# Changing a minibinder against inosine-5-monophosphate dehydrogenase

This site on an alphaproteobacterial inosine-5-monophosphate dehydrogenase mixes nonpolar helix surfaces with arginines, lysines and acidic side chains. A binder must cover the greasy parts without stranding charges away from water. Ours has 65 residues, forming two helices and an aspartate-rich tail.

Target sequence: MTVRHILDTKGRDVLTATQTATVHDVARTLAEKKVGALVLLGPDGRLAGIVSERDVVRVIARSGVDSLSQTIDEVMTLKVTTCTQDTTVDEAMELMTNGRFRHLPVIENERVVGVVSIGDVVKQRIETVEREASEMRDYISAG

Starting binder: SNYSDEDVKEILKIALRRARRFYRRYGQYNGEEVIEQIRLLRRVLALYGDFYDDYDDDDDDDDDD

Predicted starting complex, target first:
């Protein structure tokens, strides 16, 4: 089971922010769209960065009210860990838990083709385990 | 600028609610990071004169967390 299956199930839409968006704009979009992160793309469609709710909270903690007018290019995460559609669910989970981040952009041919969250990966793993347990129970019962 | 302490508090209260919900659902996988986030949020909200402790909100919205 790989990231490809997650994207096939949840969809491949990538929520983005512009480089001129403010921290306030990002905070509002995260809340309205009910997502934990937005991707920034460069002019060529390649990954330029990611901005998360954690980044927003950290900059507010540092700069208070004045942070809300800062642009996201001043606060975003530039060194972003990524994966591919062939990355296994277990590998994706390990990347996010060891790296202490929650969102993993999916790259194909140097372009973002989706985003998976730790919640997406966890849901997929739980569904897989529950399906395998149900199939084993049915197999044993059928005899 | 146009922003006030209430704008900050609104953002942080939403973030705290989402972080608590995430910890409840997924904390066994990313618990240390989320606990640090919750502690930071509570500390910053206290600086704005409010301790906010929301009820659980089962209106679910953890689509990408």
């Amino acid at each position: 089971m790989t990231v490809r299956h997650i994207l096939d199930t949840k969809g491949r839409d990538v929520l983005t922010a512009t480089q001129t968006a403010t921290v306030h704009d990002v905070a509002r979009t995260l809340a309205e769209k009910k997502v934990g992160a937005l991707v920034l793309l460069g002019p060529d469609g390649r990954l330029a960065g990611i901005v998360s709710e954690r980044d927003v909270v950290r900059v507010i903690a540092r700069s208070g009210v004045d942070s809300l007018s800062q642009t996201i290019d001043e606060v975003m995460t530039l060194k972003v860990t990524t994966c591919t559609q062939d990355t296994t669910v277990d590998e994706a989970m390990e990347l996010m838990t060891n790296g202490r981040f929650r969102h993993l952009p999916v790259i194909e041919n140097e372009r973002v083709v989706g985003v998976v969250s730790i919640g997406d990966v966890v849901k997929q793993r739980i569904e897989t385990v529950e399906r395998e347990a149900s199939e084993m129970r049915d197999y044993i019962s059928a005899g | 600028s146009n922003y006030s302490d209430e704008d900050v508090k609104e953002i942080l209260k939403i973030a705290l609610r989402r972080a608590r919900r995430f910890y409840r659902r997924y904390g066994q996988y990313n618990g240390e990071e989320v606990i640090e986030q919750i502690r930071l949020l509570r500390r910053v909200l206290a600086l704005y004169g409010d301790f906010y402790d929301d009820y659980d909100d089962d209106d679910d919205d953890d689509d990408d967390d």

Every structure and binding outcome here is computed, not measured. Each trial changes the baseline, the best binder so far.

## Trial 1: Y26L and D65L

Binder Y26, in the first helix, packs on target G119 and V122. Terminal D65 hydrogen-bonds to the backbones of target G36 and G119 but sits near the like-charged E53.

In silico, affinity improves greatly, and this variant becomes the baseline. L26 keeps the same partners, while L65 only grazes target S117, I118 and G119. Binder D64 gains a hydrogen bond to target S117, and binder R18 loses one to the target V35 backbone. Relieving charge repulsion may help, though neither change is isolated.

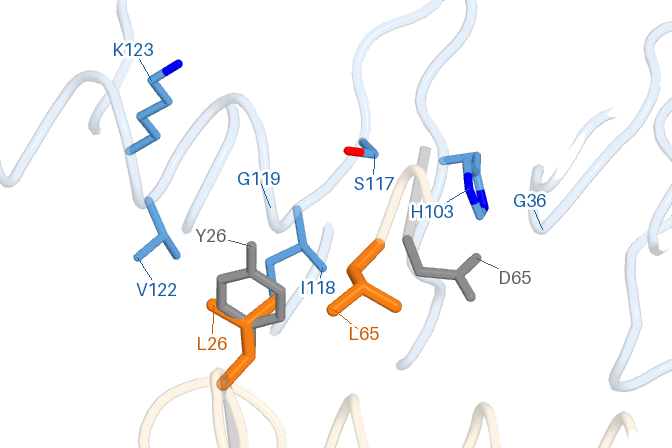
D65L and Y26L near target G36, G119 and V122, with old side chains gray, new ones orange and target residues blue. Only one of the repeated predictions is pictured each time, with dashes for its possible hydrogen bonds; a bond that most other predictions lack is treated as absent in the text.

## Trial 2: L26Y, Y48F, F51N and L65D

Binder L26 and L65 revert. Y48, in the second helix, brushes target G64 and V65, and loop residue F51 has no steady partner.

The model expects binding to fall sharply. No reliable pose emerges. Undoing the earlier gain plausibly contributes, but the other changes may too.

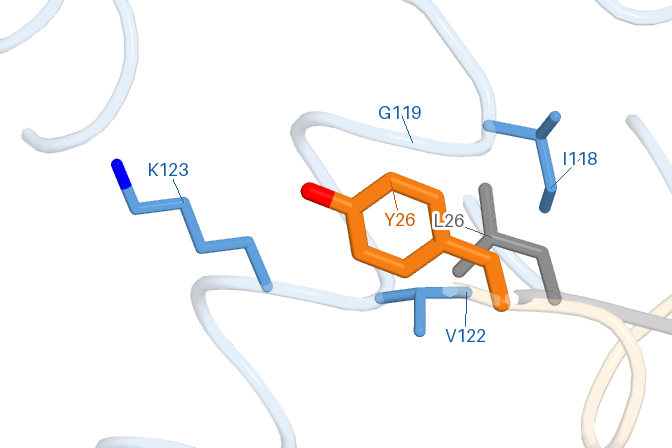
L26Y beside target I118, G119, V122 and K123.

## Trial 3: D64N

In the tail, binder D64 forms a salt bridge with target K10, packs on V35, hydrogen-bonds to S117 and the K34 backbone, and lies near the like-charged D120.

The predicted call for D64N is much worse. The binder cannot be placed confidently. Asparagine keeps the shape but drops the charge, so the salt bridge may matter in this baseline.

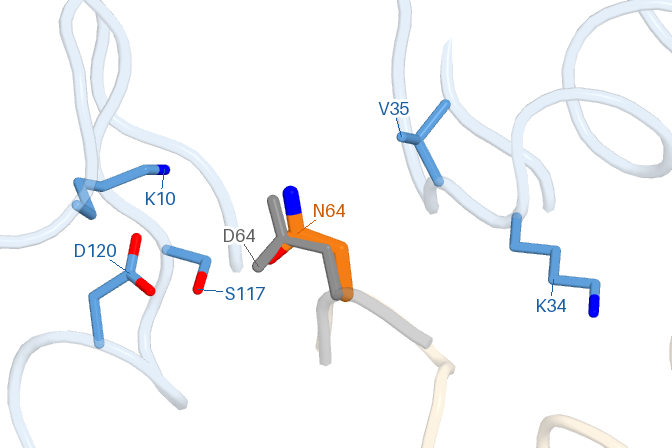
D64N with target K10, K34, V35, S117 and D120.

## Trial 4: F22V and D64N

Binder F22, in the first helix, packs on target R102 and I118, and D64 again starts paired with target K10.

The change hurts predicted binding. V22 scarcely reaches target R102, and N64 touches its neighbours only lightly. Binder R18 trades its salt bridge with target E53 for a hydrogen bond to the K34 backbone, and binder V34 leaves target R102. Valine may be too short, yet the contacts do not explain why this pair suffers less than D64N alone.

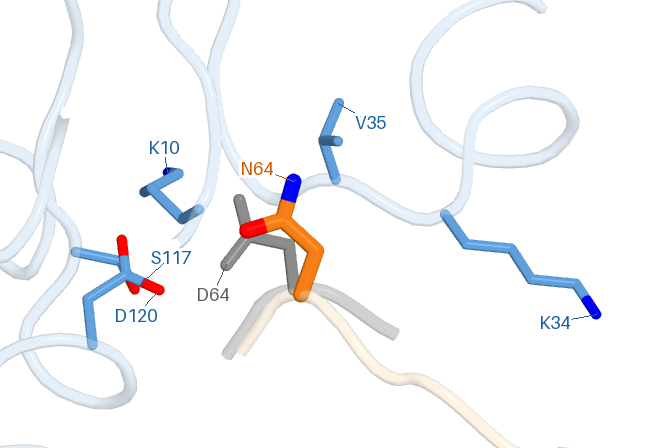
D64N among target K10, K34, V35, S117 and D120.

## Trial 5: L41E and D61T

Binder L41, in the second helix, packs on target V57, while tail residue D61 has no steady contact.

If these go ahead, the baseline is predicted to remain by far the better binder. No dependable pose appears. A carboxylate against valine would shed water without gaining a partner, a possible cost that cannot be separated from D61T.

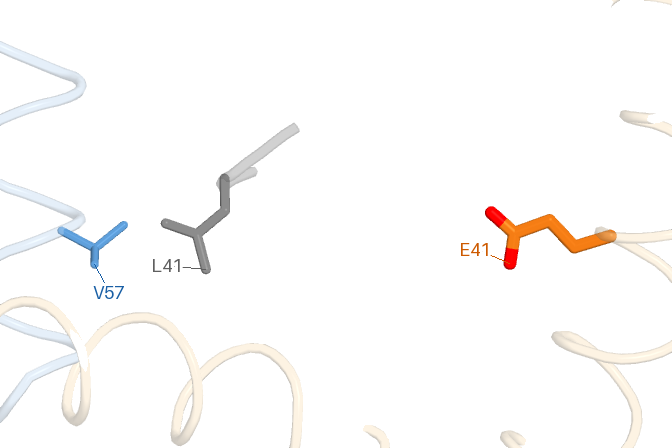
L41E overlaid on the baseline pose beside target V57.

## Trial 6: L12V, E33A, E36L and D64L

Binder L12 packs on target I60. Binder E33 forms salt bridges with target R54 and R102, E36 with target R100, and D64 with target K10.

Computed affinity declines steeply. The binder adopts a different pose, with V12 grazing target V122, A33 and L36 grazing target R125, and L64 lacking a steady partner. Removing so much charge pairing probably unseats it.

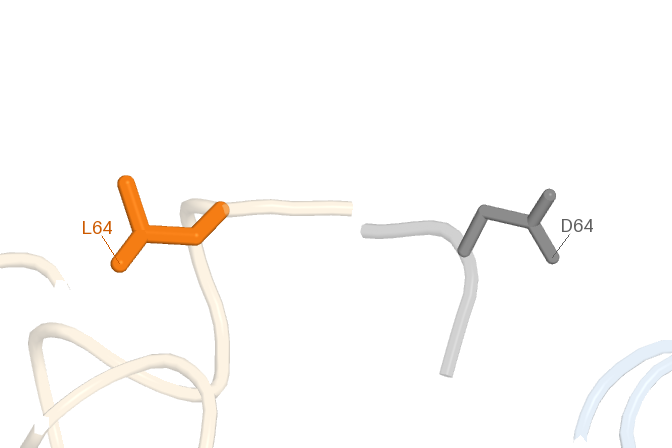
D64L, with the old binder overlaid on the new pose and no target residue close enough to draw.

## Trial 7: S4E and V44A

Binder S4, just before the first helix, brushes target V65. V44, in the second helix, packs on target A61.

The model expects a large drop in binding and settles on no pose. Alanine may leave a gap, or glutamate may sit poorly beside a nonpolar residue.

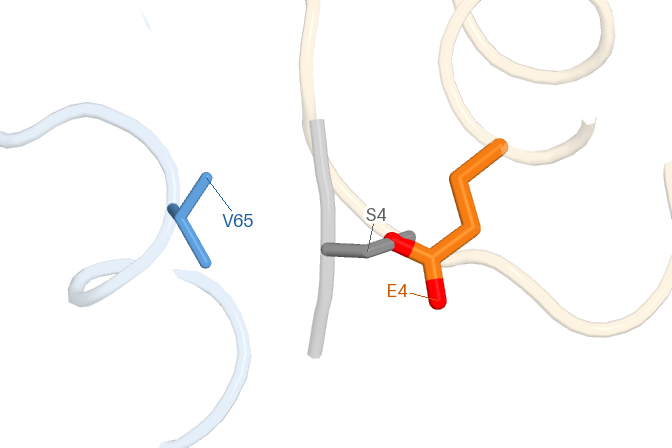
S4E overlaid on the baseline pose near target V65.

## Trial 8: Y3L, N30L, Q37R and L40W

Binder Y3 packs on target H24, L68 and S69, and N30, between the helices, skims the target loop around F101. Binder Q37 packs on target R54 and hydrogen-bonds to R102, while L40 rests on target V57, R58 and A61.

The computed call is far worse, with no trustworthy pose. Arginine would face like charges and tryptophan could crowd the helix, but no single change can be blamed.

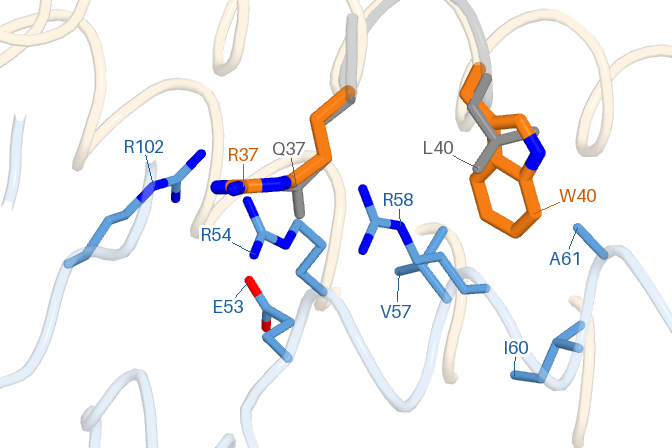
L40W and Q37R overlaid on the baseline pose near target R54, V57, R58, A61 and R102.

## Trial 9: F22I and E33Y

Binder F22 lies against target R102 and I118, while E33 pairs with target R54 and R102 and packs on R100.

This change badly hurts predicted binding, leaving the pose uncertain. Both residues contact target R102, so replacing the ring and the charge together may strip its support.

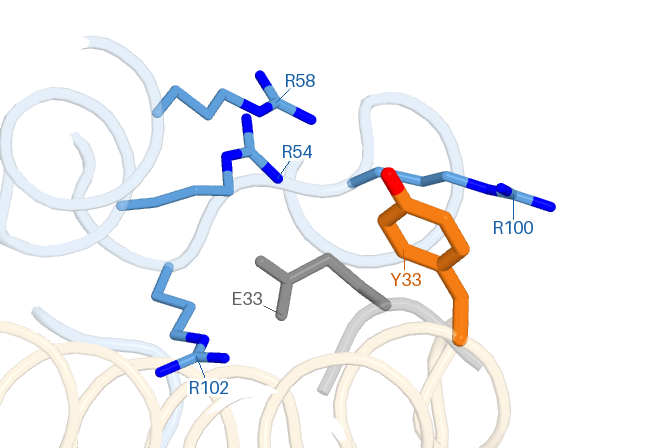
E33Y overlaid on the baseline pose among target R54, R58, R100 and R102.

## Trial 10: V8I, N30Q, Q37L and V44L

Binder V8 packs on target V65 and L68, and V44 on target A61. N30 skims the target F101 loop, and Q37 hydrogen-bonds to target R102.

With these in place, the baseline is expected to bind much better than the variant, which finds no convincing pose. Leucine cannot make glutamine's hydrogen bond, and the larger side chains may overfill close-fitting spots.

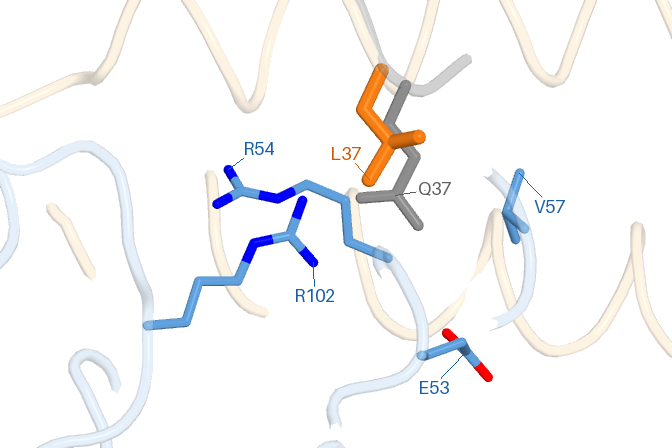
Q37L overlaid on the baseline pose near target E53, R54, V57 and R102.

## Trial 11: N30G and E32Q

Binder N30 lightly touches the target F101 loop, and E32, early in the second helix, forms a salt bridge with target R100.

In silico, affinity declines sharply, and no pose is secure. Glutamine cannot supply the charge, and glycine may loosen the turn between the helices.

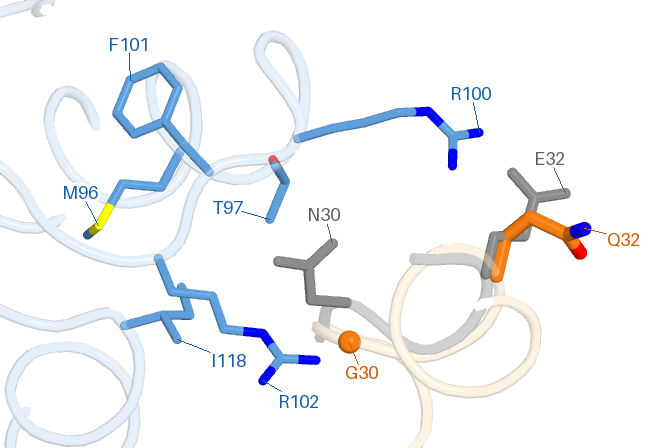
N30G and E32Q near target M96, T97, R100, F101 and R102.

## Trial 12: E36I and Y48N

Binder E36 pairs with target R100, while Y48 brushes target G64 and V65.

The model expects binding to fall a long way and offers no firm placement. Losing an acidic partner for the arginine is a plausible cause, although asparagine may also weaken the helix.

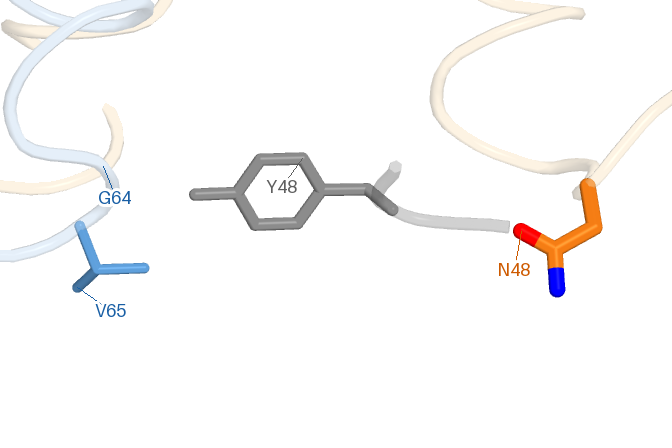
Y48N overlaid on the baseline pose beside target G64 and V65.

## Trial 13: L41T

Binder L41 packs against target V57.

The predicted call is better, and L41T joins the baseline. T41 only grazes the valine, while binder R18 now packs on target K34 and regains its hydrogen bond to the V35 backbone. A smaller, uncharged side chain may let the binder settle differently, though the local contact alone does not explain the gain.

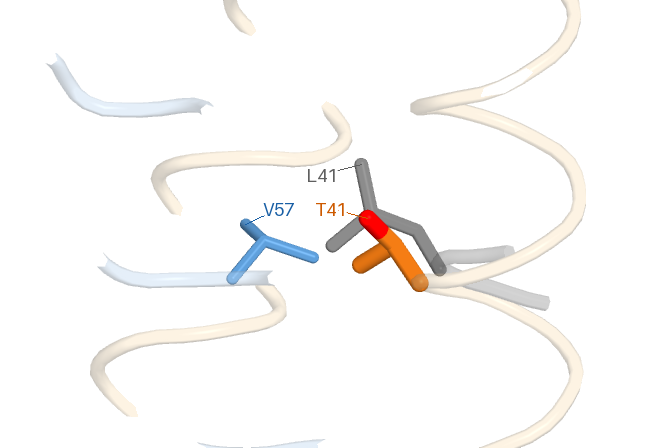
L41T beside target V57.

## Trial 14: F22W and L26M

Binder F22 packs on target R102 and I118, and L26 on target G119 and V122.

The change hurts modelled binding. W22 and M26 keep those partners, but binder I14 loses target A31. The bulkier ring or longer chain may nudge the first helix out of place.

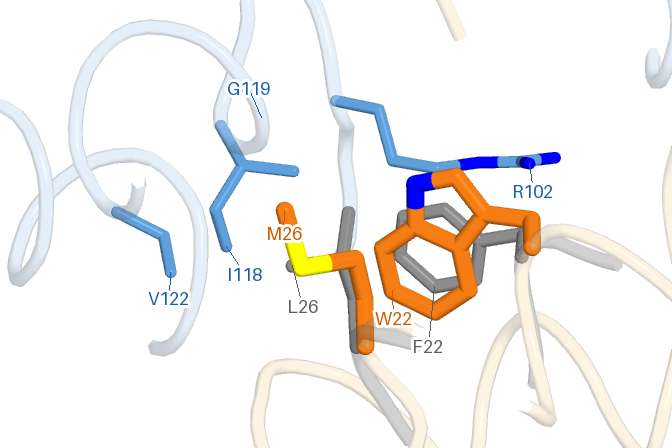
L26M and F22W against target R102, I118, G119 and V122.

## Trial 15: A15L and R20T

In the first helix, binder A15 packs on target E53, and R20 has no steady contact.

If these go ahead, the variant is predicted to roughly match the baseline, which stays. L15 additionally reaches target V56 and V57, while T20 has no steady partner either. Extra nonpolar contact does not guarantee a gain.

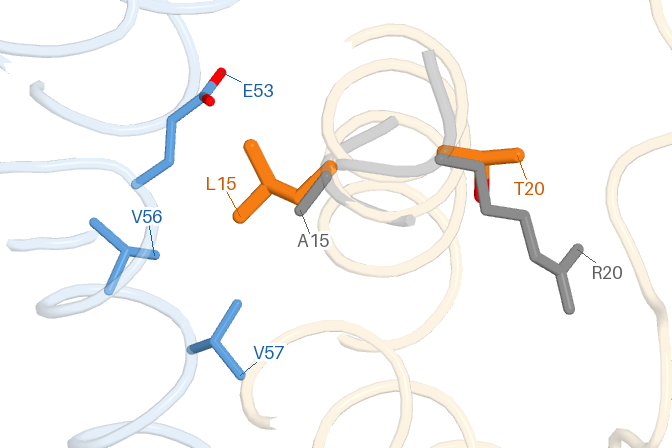
A15L and R20T, shown with target E53, V56 and V57.

## Trial 16: N2P, A15L, D64N and L65I

Binder N2 has no steady partner, A15 touches target E53, D64 pairs with target K10, and L65 grazes target S117 through G119.

Computed affinity improves, and all four changes are carried forward. P2 brushes target S69, and L15 packs on target E53, V56 and V57. N64 lightly touches target K34 and V35, and I65 target S117 and G119. D64N fared badly earlier, so its effect apparently depends on context. Broader packing may offset the lost salt bridge, but credit belongs to the combination.

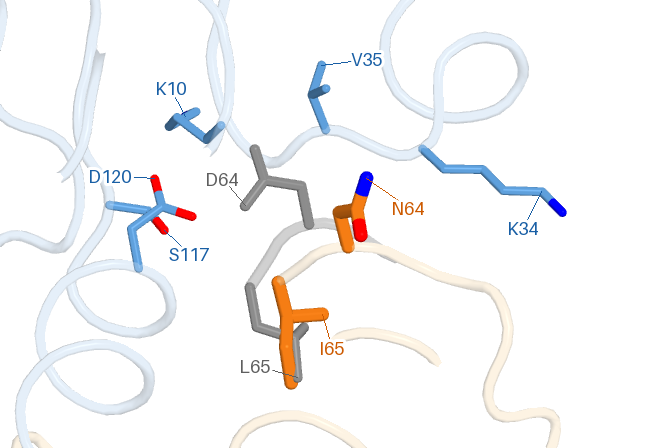
D64N and L65I near target K10, K34, V35, S117 and D120.

## Trial 17: Y3L

Binder Y3 packs on target H24, L68 and S69.

For Y3L, the model expects binding to fall steeply. L3 keeps target H24 and L68 but misses S69. Binder Y48 gains packing on target V65, yet binder V8, I11 and L12 lose target V65, L68 and I60, respectively. The tyrosine probably helps seat the first helix.

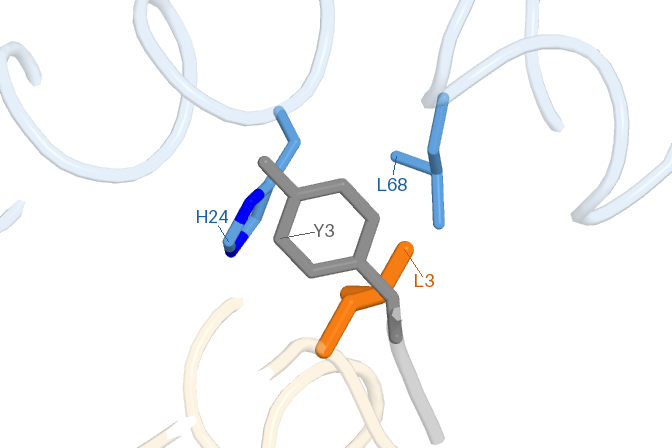
Y3L near target H24 and L68, with the old binder overlaid on the new pose.

## What this target wants from a binder

The best design comes from trial 16 and carries N2P, A15L, Y26L, L41T, D64N and D65I. Its modelled interface is confident, and it is predicted to bind far better than the start.

Final binder: SPYSDEDVKEILKILLRRARRFYRRLGQYNGEEVIEQIRLTRRVLALYGDFYDDYDDDDDDDDNI

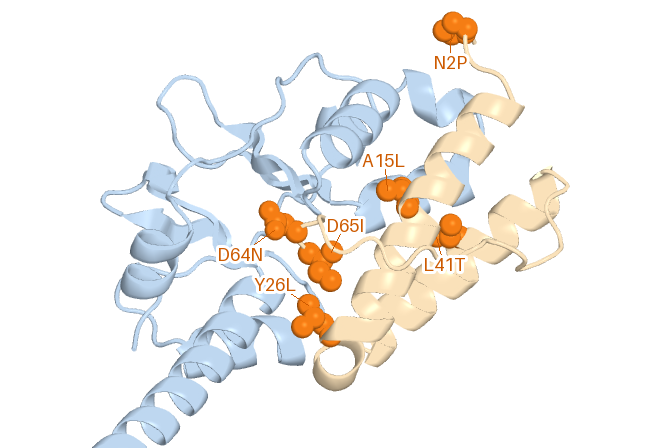
The final complex, with the target pale blue, the binder pale orange and side chains that differ from the start as orange spheres.

The predictions favor tyrosine at binder position 3, with nonpolar V8, I11 and L12 covering target A27, I60, V65 and L68. Binder L15, L40 and V44 cover the target helix from E53 to A61, where a small, uncharged threonine suits binder position 41. Binder F22, L26 and Y29 fit the target surface around I118 and V122.

They also favor complementary polar groups: binder R18 against target E53 and the V35 backbone, binder E32 and E33 against target R54, R100 and R102, and binder N30 and Q37 hydrogen-bonding to the target F101 backbone and R102. The tail fares best with an uncharged, aliphatic last residue, while position 64 depends on context.

Avoid shrinking Y3. More tentatively, because these changes came in groups, avoid resizing F22, removing the glutamates at binder positions 32, 33 and 36, or placing charge against target V57.